# Design review: a minibinder for the Thoeris protein ThsB

A phenylalanine sits just after a proline in a surface loop of the target, an aromatic landmark in a site that also includes acidic, basic and neutral polar side chains. The target is the Thoeris protein ThsB, a TIR-like domain-containing protein from Bacillota, and the binder is an 85-residue minibinder. All structures and effects described here are computer predictions, unconfirmed by experiment.

Target sequence: MKVNVFIPHRWNNNDFADISAILDRTKFSIRDYSVPSSSPFDSIDRRFNVDPQIQKQIKYASVVICSNRSANNSGMALDEIKFAISIGKPVVAVKITESTSSSISSLGVPVVAKRKDSLEAWISQNI

Starting binder sequence: QYDSKNYVMVFKTKKEISEKAKRELGGAIVMGDVLIIPPNDPNYDKFLKILRDNGLEPEIKVVSKEEGYKIYLQAFDELVKAHEQ

Backbone model:
Amino acid sequence: MKVNVFIPHRWNNNDFADISAILDRTKFSIRDYSVPSSSPFDSIDRRFNVDPQIQKQIKYASVVICSNRSANNSGMALDEIKFAISIGKPVVAVKITESTSSSISSLGVPVVAKRKDSLEAWISQNI
Amino acid sequence: QYDSKNYVMVFKTKKEISEKAKRELGGAIVMGDVLIIPPNDPNYDKFLKILRDNGLEPEIKVVSKEEGYKIYLQAFDELVKAHEQ
């Protein structure tokens, strides 16, 4: 089964690589529509918390997968998660760190173990 | 020659950059058949080798950030169409 994913992430940690490695071990054929929080483009539209192109990529995703790590300094990854929730997109966090950030907890984002089986089961049940 | 404030370097391939190749490109901006990096990126040779090792021979050019964004948008639209077939 082919699954379109969007992974809100920051460039300054390995969360994207860790989540991607787990996804590669699932039974799914993954199609990644993610983009790093920092972009080389000057495409800032101040009418939107999430760039319209990024909104399109999130809308096209079947699932949004994030880290349970704090997104506090970028703001952009958290805004992408909030947008996904606001449009009813399935959102799940992978337990990268022992503690889950208050931002992730307060949004009610479910957290799964950092394991192929856990992420695969969640995706199968929720998309 | 080109500053990273106003310009980007675009690698345009003839076919979709595979998910495997994307992971080797390590979080660089990839959409469909397009890889976008800052001009003078120290990983230029590494990225070119990754593309070639994956059977992709890119056309490479430096463009304004505005043009790079338009190329990215078009690559997304083309990728979605290809994936929906």
């Amino acid at each position: 089964m082919k699954v379109n994913v969007f992974i809100p992430h920051r460039w300054n940690n390995n969360d994207f690589a860790d989540i991607s490695a787990i996804l590669d071990r699932t039974k799914f054929s993954i199609r990644d529509y993610s983009v790093p929080s920092s972009s080389p483009f000057d495409s800032i539209d101040r009418r939107f918390n999430v760039d319209p192109q990024i909104q399109k990529q999130i809308k096209y995703a079947s699932v949004v997968i994030c880290s349970n790590r704090s997104a506090n300094n970028s703001g952009m990854a958290l805004d992408e998660i909030k947008f996904a929730i606001s449009i009813g997109k399935p959102v799940v966090a992978v337990k990268i760190t022992e503690s889950t950030s208050s931002s992730i907890s307060s949004l009610g984002v479910p957290v799964v173990a950092k394991r192929k089986d856990s992420l695969e089961a969640w995706i199968s049940q929720n998309i | 020659q080109y500053d990273s404030k106003n310009y980007v370097m675009v690698f345009k391939t003839k076919k979709e950059i595979s998910e495997k190749a994307k992971r080797e490109l390590g979080g660089a901006i990839v959409m469909g058949d397009v890889l976008i990096i800052p001009p003078n990126d120290p990983n230029y040779d590494k990225f070119l080798k990754i593309l070639r090792d994956n059977g992709l021979e890119p056309e490479i050019k430096v463009v304004s950030k505005e043009e790079g964004y338009k190329i990215y948008l078009q690559a997304f639209d083309e990728l979605v169409k290809a994936h929906e077939q």

In the starting complex, the binder's first helix faces the target's Asp24 and Asp32. Its strands and an adjoining loop meet the target's Pro40 and Phe41, and its third helix runs from there toward the target's Tyr33 and Tyr60. Each trial modifies the working design, meaning the best design so far, and is compared with it.

## The helices and the central loop

Trial 1 makes the replacement K22I in the first helix, where the lysine hydrogen-bonds to the backbone of the target's Asp32. In silico, K22I should lower affinity for the target. Isoleucine only grazes the target's Phe16 and Asp32, and its inability to donate a side-chain hydrogen bond probably explains the loss.

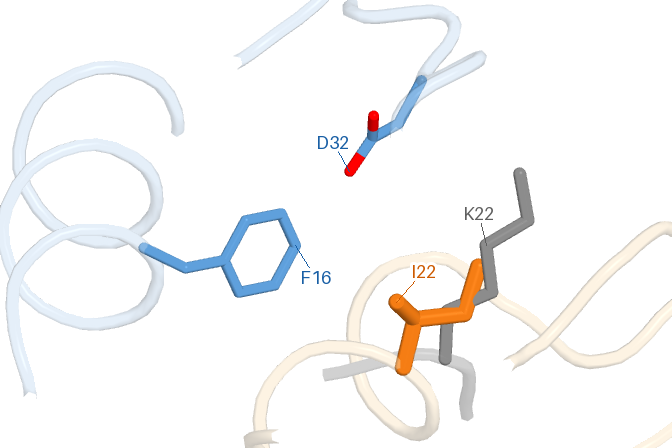
K22I beside the target's Phe16 and Asp32, with the old side chain gray, the new one orange and target residues blue. Throughout, dashed lines are the polar contacts of just the one model drawn; the text counts only contacts that most of the models share.

Trial 2 combines R23K/V80E. The binder's Arg23 forms a salt bridge with the target's Asp24, and Val80, in the binder's third helix, rests against the target's Tyr60. The predicted effect on affinity is a steep decline from the working design. The binder can no longer be placed reliably, so the contacts cannot show which replacement is responsible.

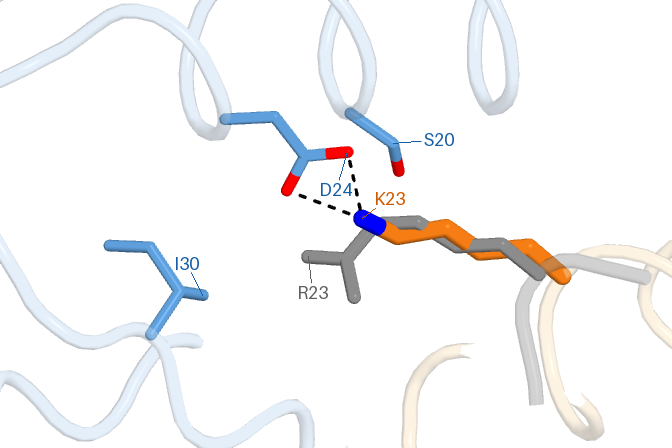
R23K with the target's Ser20, Asp24 and Ile30.

Trial 3, L79A, shortens a third-helix leucine that touches the target's Tyr33. With the binder modified this way, its predicted affinity holds steady. Alanine hardly reaches the ring, which suggests that this contact contributes little. The working design keeps leucine.

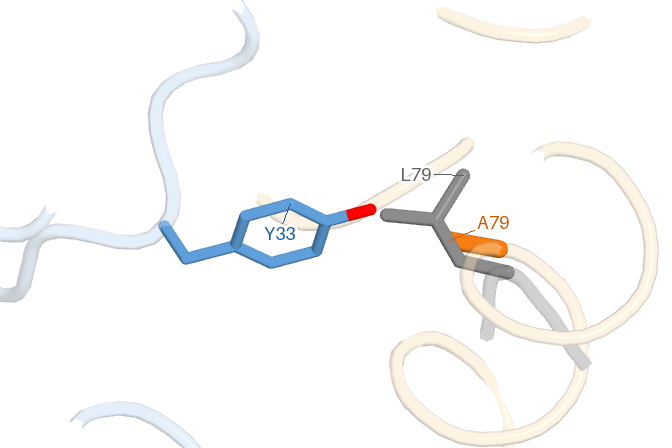
L79A next to the target's Tyr33.

Trial 4 places M31K in the binder's central loop, where methionine lies against the target's Gln57. With M31K, modelled binding comes out far weaker than for the working design. No dependable arrangement of the complex emerges to explain why, although putting a charge in a partly buried spot could be costly.

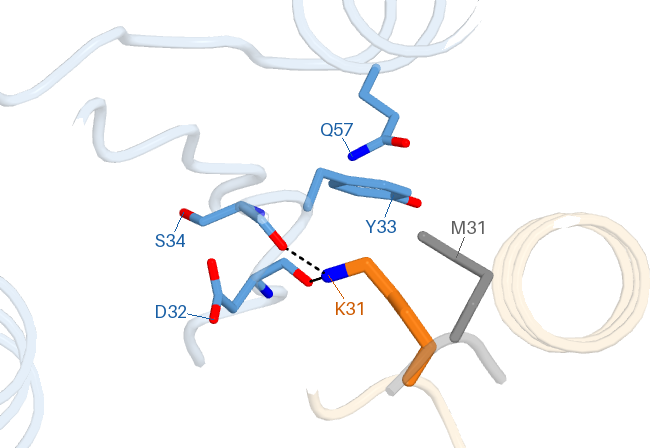
M31K among the target's Asp32, Tyr33, Ser34 and Gln57.

## The target's acidic patch and Pro40 loop

Trial 5 pairs E19F/I29T. The binder's Glu19, in the first helix, touches the target's Ile30 and Arg31 and hydrogen-bonds to the backbone of Asp32, close to that residue's negative charge. Ile29, in the binder's central loop, meets the target's Ser39 and Pro40. Of the working design and this variant, the better predicted binder is the variant by a wide margin, and both replacements are carried forward.

The new phenylalanine lies against the target's Phe16, Ser20, Leu23, Ile30 and Asp32, while the threonine retains only Pro40. The binder's Lys22 trades its hydrogen bond to the backbone of the target's Asp32 for a salt bridge with the side chain. Relief of charge repulsion is a plausible cause, though this trial does not separate the replacements.

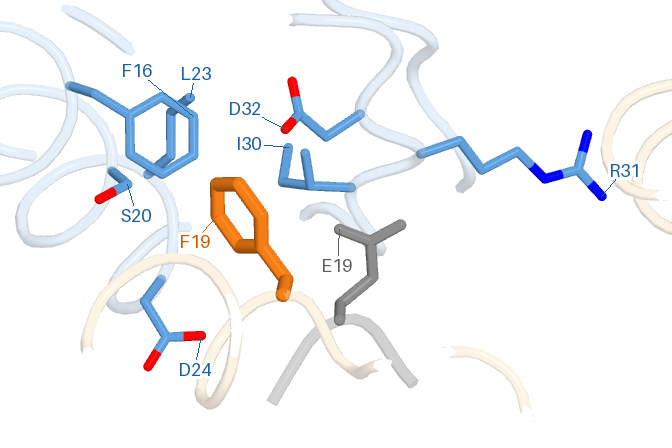
E19F with the target's Phe16, Ser20, Leu23, Ile30, Arg31 and Asp32.

Trial 6, F19Q, exchanges that phenylalanine and its largely nonpolar contacts for a neutral amide. In silico, F19Q should raise affinity, and it enters the working design. Glutamine hydrogen-bonds to the target's Ser20 and Asp32. The binder's Lys22, Arg23 and Gly26 also gain hydrogen bonds, to the target's Asp32, Ser20 and Asn12 respectively. This patch appears to suit an uncharged polar partner better than an aromatic ring.

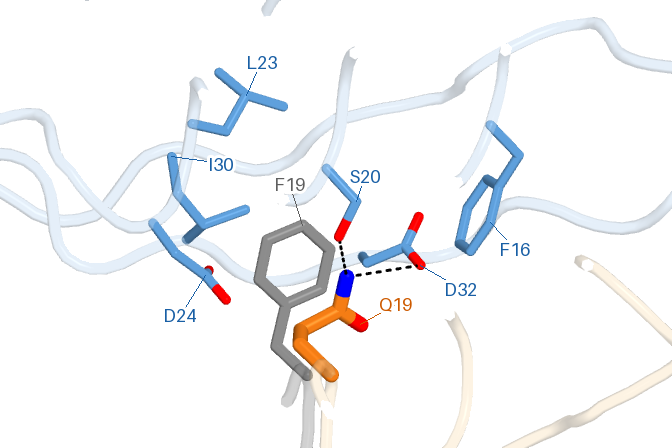
F19Q with the target's Phe16, Ser20, Leu23, Ile30 and Asp32.

Trial 7 makes K65R in the third helix, where lysine hydrogen-bonds to the backbone of the target's Pro40. The affinity prediction shows no real departure from the working design, so lysine stays. Arginine keeps the bond and touches the target's Phe41, suggesting that either long, basic side chain can serve.

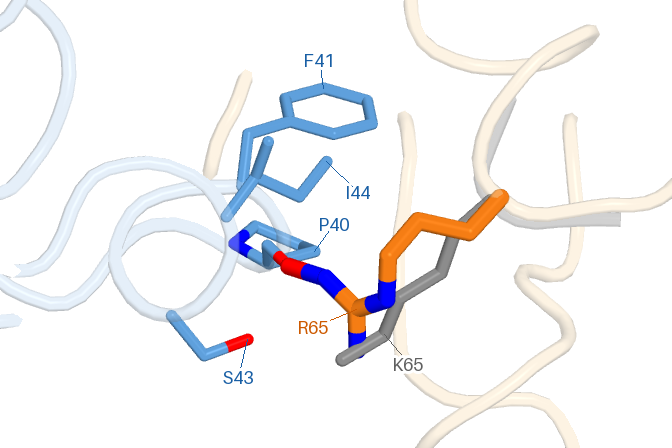
K65R near the target's Pro40, Phe41, Ser43 and Ile44.

Trial 8 alters two binder loop positions with K15G/T29Y. Lys15 has no persistent contact with the target, and Thr29 touches only the target's Pro40. Through these replacements the binder's predicted affinity rises, and both join the working design.

Tyrosine spreads across the target's Val35, Pro36, Ser39, Pro40 and Phe41, and the binder's Met31 gains contact with the target's Gln57. Aromatic rings often stack well on prolines, so broader coverage of the loop is the likelier cause. The glycine makes no lasting contact, but an indirect contribution cannot be excluded.

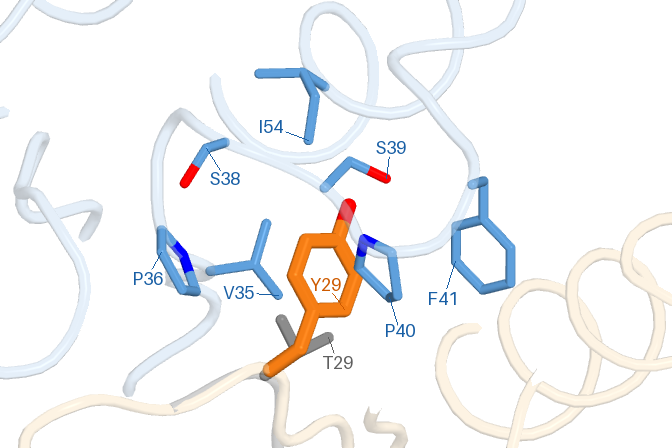
T29Y against the target's Val35, Pro36, Ser39, Pro40 and Phe41.

Trial 9, I36W, enlarges a residue in the binder's second strand that touches the target's Pro40 and Phe41. With I36W, computed binding comes out about equal to that of the working design, which keeps isoleucine. Tryptophan contacts only Phe41, and the binder's Val8 loses touch with that ring, so the added bulk seems merely to redistribute the packing.

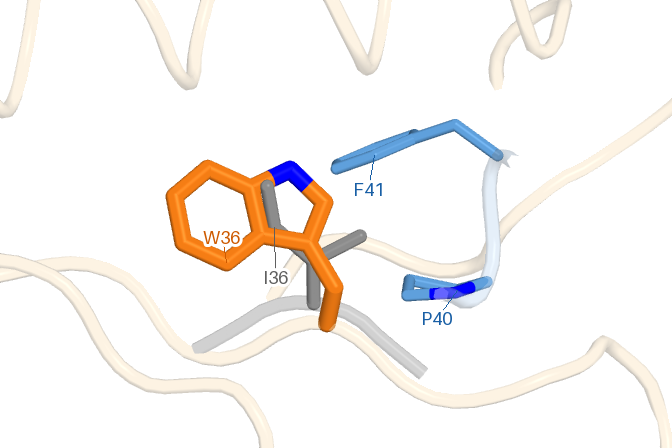
I36W beside the target's Pro40 and Phe41.

Trial 10 combines K5M/L73K. The binder's Lys5, in a loop, just brushes the target's Asp42, and its third-helix Leu73 leans on the target's Gln53. Between the working design and the variant, neither is predicted to bind better, and the pair is set aside. Methionine finds no stable partner, while the new lysine still meets Gln53, probably because its hydrocarbon stem can stand in for leucine.

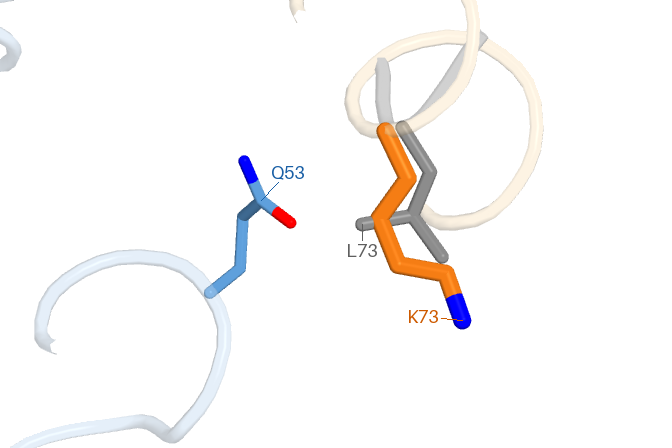
L73K with the target's Gln53.

Trial 11, Y29M, replaces the binder tyrosine that covers the target loop from Val35 to Phe41. In silico, Y29M should leave affinity essentially unaltered, and tyrosine is retained. Methionine reaches the same target residues apart from Ser39. Reach across the loop therefore seems to matter more than aromatic character.

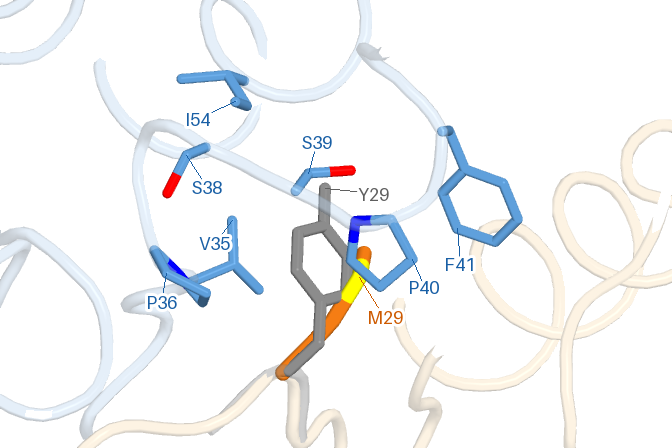
Y29M against the target's Val35, Pro36, Ser39, Pro40 and Phe41.

## Around the target's Arg31 and Asp32

Trial 12 makes L73Q/H83D in the third helix. The leucine touches the target's Gln53, while the histidine lies against the target's Arg31 and Tyr33 and hydrogen-bonds with both. Predicted affinity stays level with the working design, and neither replacement is kept. Glutamine preserves the Gln53 contact, and aspartate keeps the Tyr33 bond while forming salt bridges with the target's Lys2 and Arg31. Such bridges may only repay the cost of taking water away from the charges.

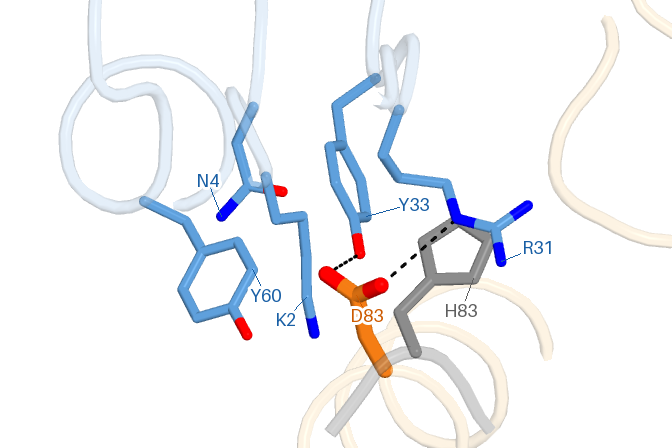
H83D with the target's Lys2, Arg31 and Tyr33.

Trial 13 pairs Q19K/E84D. The binder's Gln19 hydrogen-bonds to the target's Ser20 and Asp32, and its Glu84, at the end of the third helix, to the target's Tyr60. So modified, the binder holds steady in expected affinity, and the working design is unchanged. Aspartate maintains the Tyr60 bond. Lysine forms a salt bridge with the target's Asp24 and a hydrogen bond to the backbone of Ile30, apparently an even trade for the bonds of glutamine.

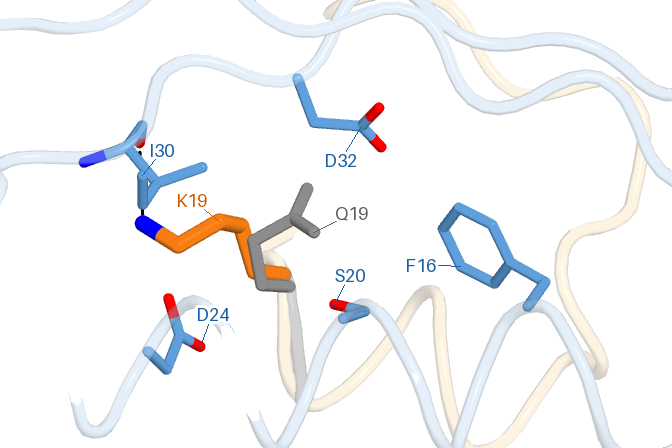
Q19K with the target's Ser20, Asp24, Ile30 and Asp32.

Trial 14, Q19E, swaps the same glutamine, partner of the target's Ser20 and Asp32, for the original glutamate. With Q19E, predicted binding comes out far weaker than for the working design. The carboxylate again lies near the target's Asp32, and the binder's Lys22 loses its salt bridge to that residue. Since glutamine and glutamate are nearly the same shape, charge repulsion is the likely cause, consistent with phenylalanine and lysine both being accommodated here.

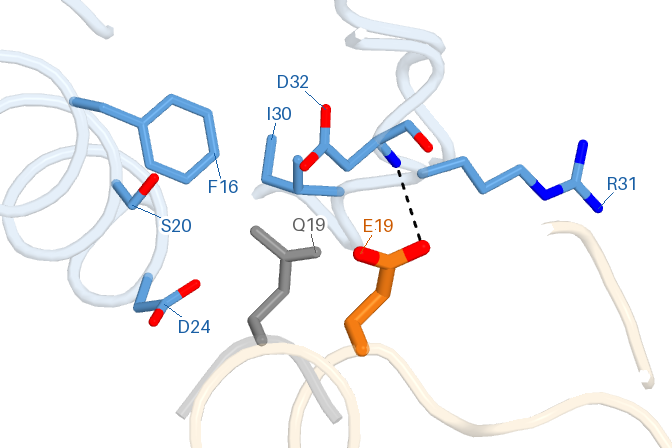
Q19E with the target's Ser20, Ile30, Arg31 and Asp32.

## The contact faces of the binder's third and first helices

Trial 15 makes F76L/L79I in the third helix. The phenylalanine sits against the target's Tyr33, Lys56 and Gln57, and the leucine against Tyr33. Of the two designs, the better predicted binder is the working design. The binder's new Leu76 no longer reaches the target's Lys56, while its Ile79 still touches the target's Tyr33. Because alanine is tolerated at binder position 79, loss of the aromatic ring is the more probable cause, though a branched isoleucine could also disfavor the helix.

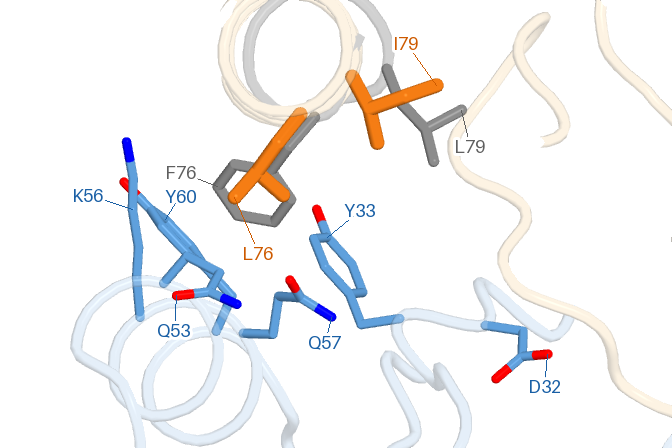
F76L/L79I with the target's Tyr33, Lys56 and Gln57.

Trial 16 combines I36M/Y69I. The binder's Ile36 touches the target's Pro40 and Phe41, and its third-helix Tyr69 contacts the target's Phe41 and Ile44 and hydrogen-bonds to Asp51. In silico, I36M/Y69I should lower affinity. Both new side chains touch only the target's Phe41. Tryptophan at binder position 36 gives up the same contact with no predicted penalty, which points toward the missing tyrosine ring and hydroxyl without isolating them.

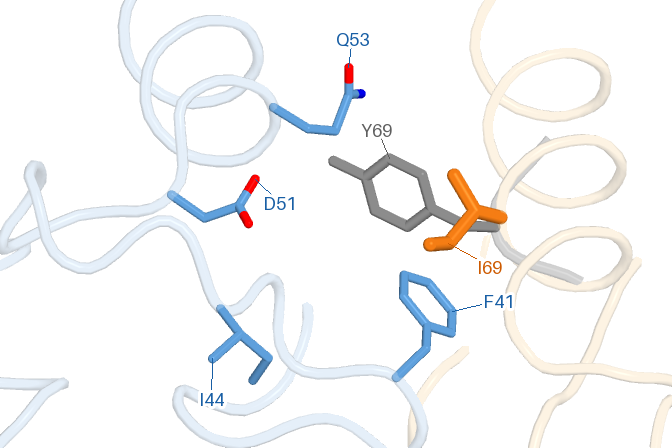
Y69I near the target's Phe41, Ile44, Asp51 and Gln53.

Trial 17 introduces R23F/F47P. The binder's Arg23 lies along the target's Ala17, Ser20 and Ala21, with a hydrogen bond to Ser20 and a salt bridge to Asp24. Phe47, in the binder's second helix, touches the target's Trp11. The computed result is a large decline in affinity from the working design. The new phenylalanine retains only Ala17, and proline has no lasting target contact. Lost polar bonds, lost aromatic packing and a helix disturbed by proline could all contribute.

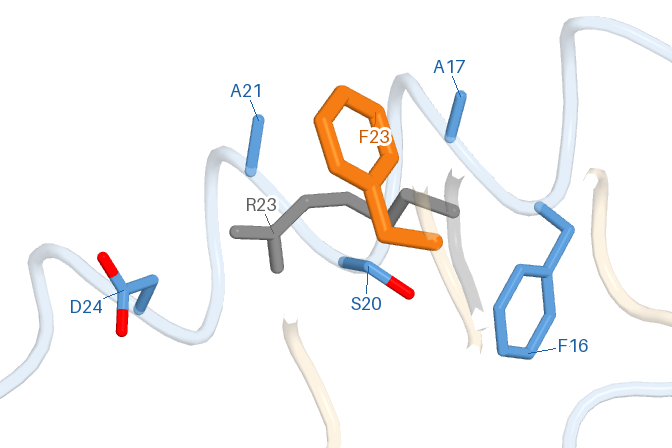
R23F with the target's Ala17, Ser20, Ala21 and Asp24.

Trial 18 makes L25F/L73F. The binder's first-helix Leu25 has a backbone hydrogen bond with the target's Trp11, and the binder's Leu73 touches the target's Gln53. Through this pair of replacements, predicted affinity falls sharply. The binder's Phe25 makes no consistent contact, whereas its Phe73 still meets the target's Gln53. Position 73 accepts lysine and glutamine in other pairs, so disruption around position 25 seems more likely, although a bulky ring could be unfavorable at either.

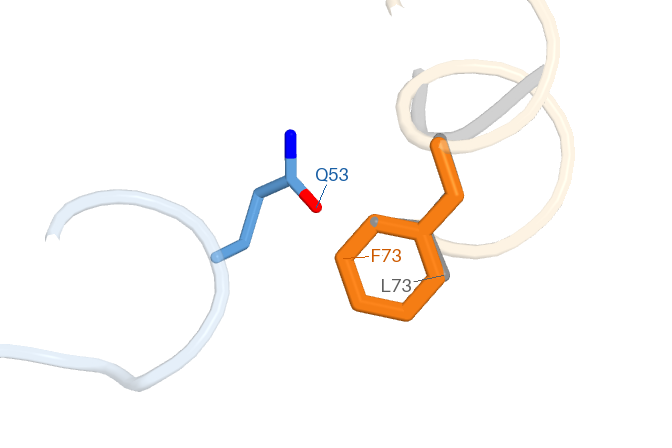
L73F beside the target's Gln53.

## The interface as a whole

The best design overall carries K15G/E19Q/I29Y relative to the start. It is predicted to bind far more strongly than the starting binder, and its interface is modelled with confidence.

Final binder sequence: QYDSKNYVMVFKTKGEISQKAKRELGGAYVMGDVLIIPPNDPNYDKFLKILRDNGLEPEIKVVSKEEGYKIYLQAFDELVKAHEQ

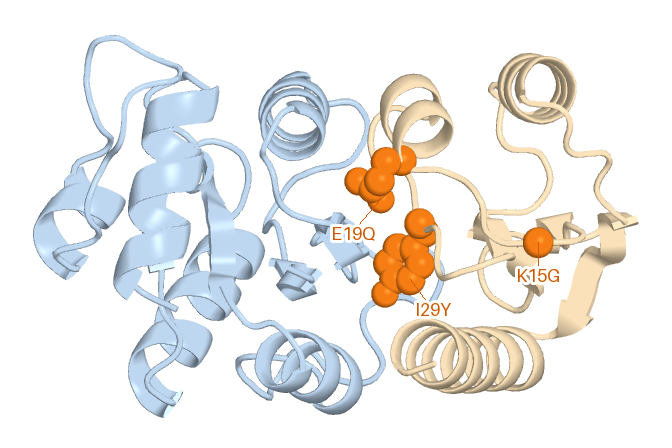
The whole final complex, with the target pale blue, the binder pale orange and side chains that differ from the start as orange spheres.

Opposite the target's Asp24 and Asp32, the predictions favor hydrogen-bond donors that are neutral or positive: glutamine, or perhaps lysine, at binder position 19, lysine at 22 and probably arginine at 23. Over the target's Pro40 loop, they favor a far-reaching side chain such as tyrosine or methionine at binder position 29, with methionine retained at 31. Paired replacements suggest keeping the binder's Tyr69 and Phe76, as well as its Leu25 and Phe47 beside the target's Trp11.

Binder positions 36, 65, 73, 79, 83 and 84 each accept at least one alternative, but extra bulk or new salt bridges there bring no predicted gain. The predictions most clearly disfavor glutamate at binder position 19 and lysine at 31, followed by a nonpolar side chain such as isoleucine at 22.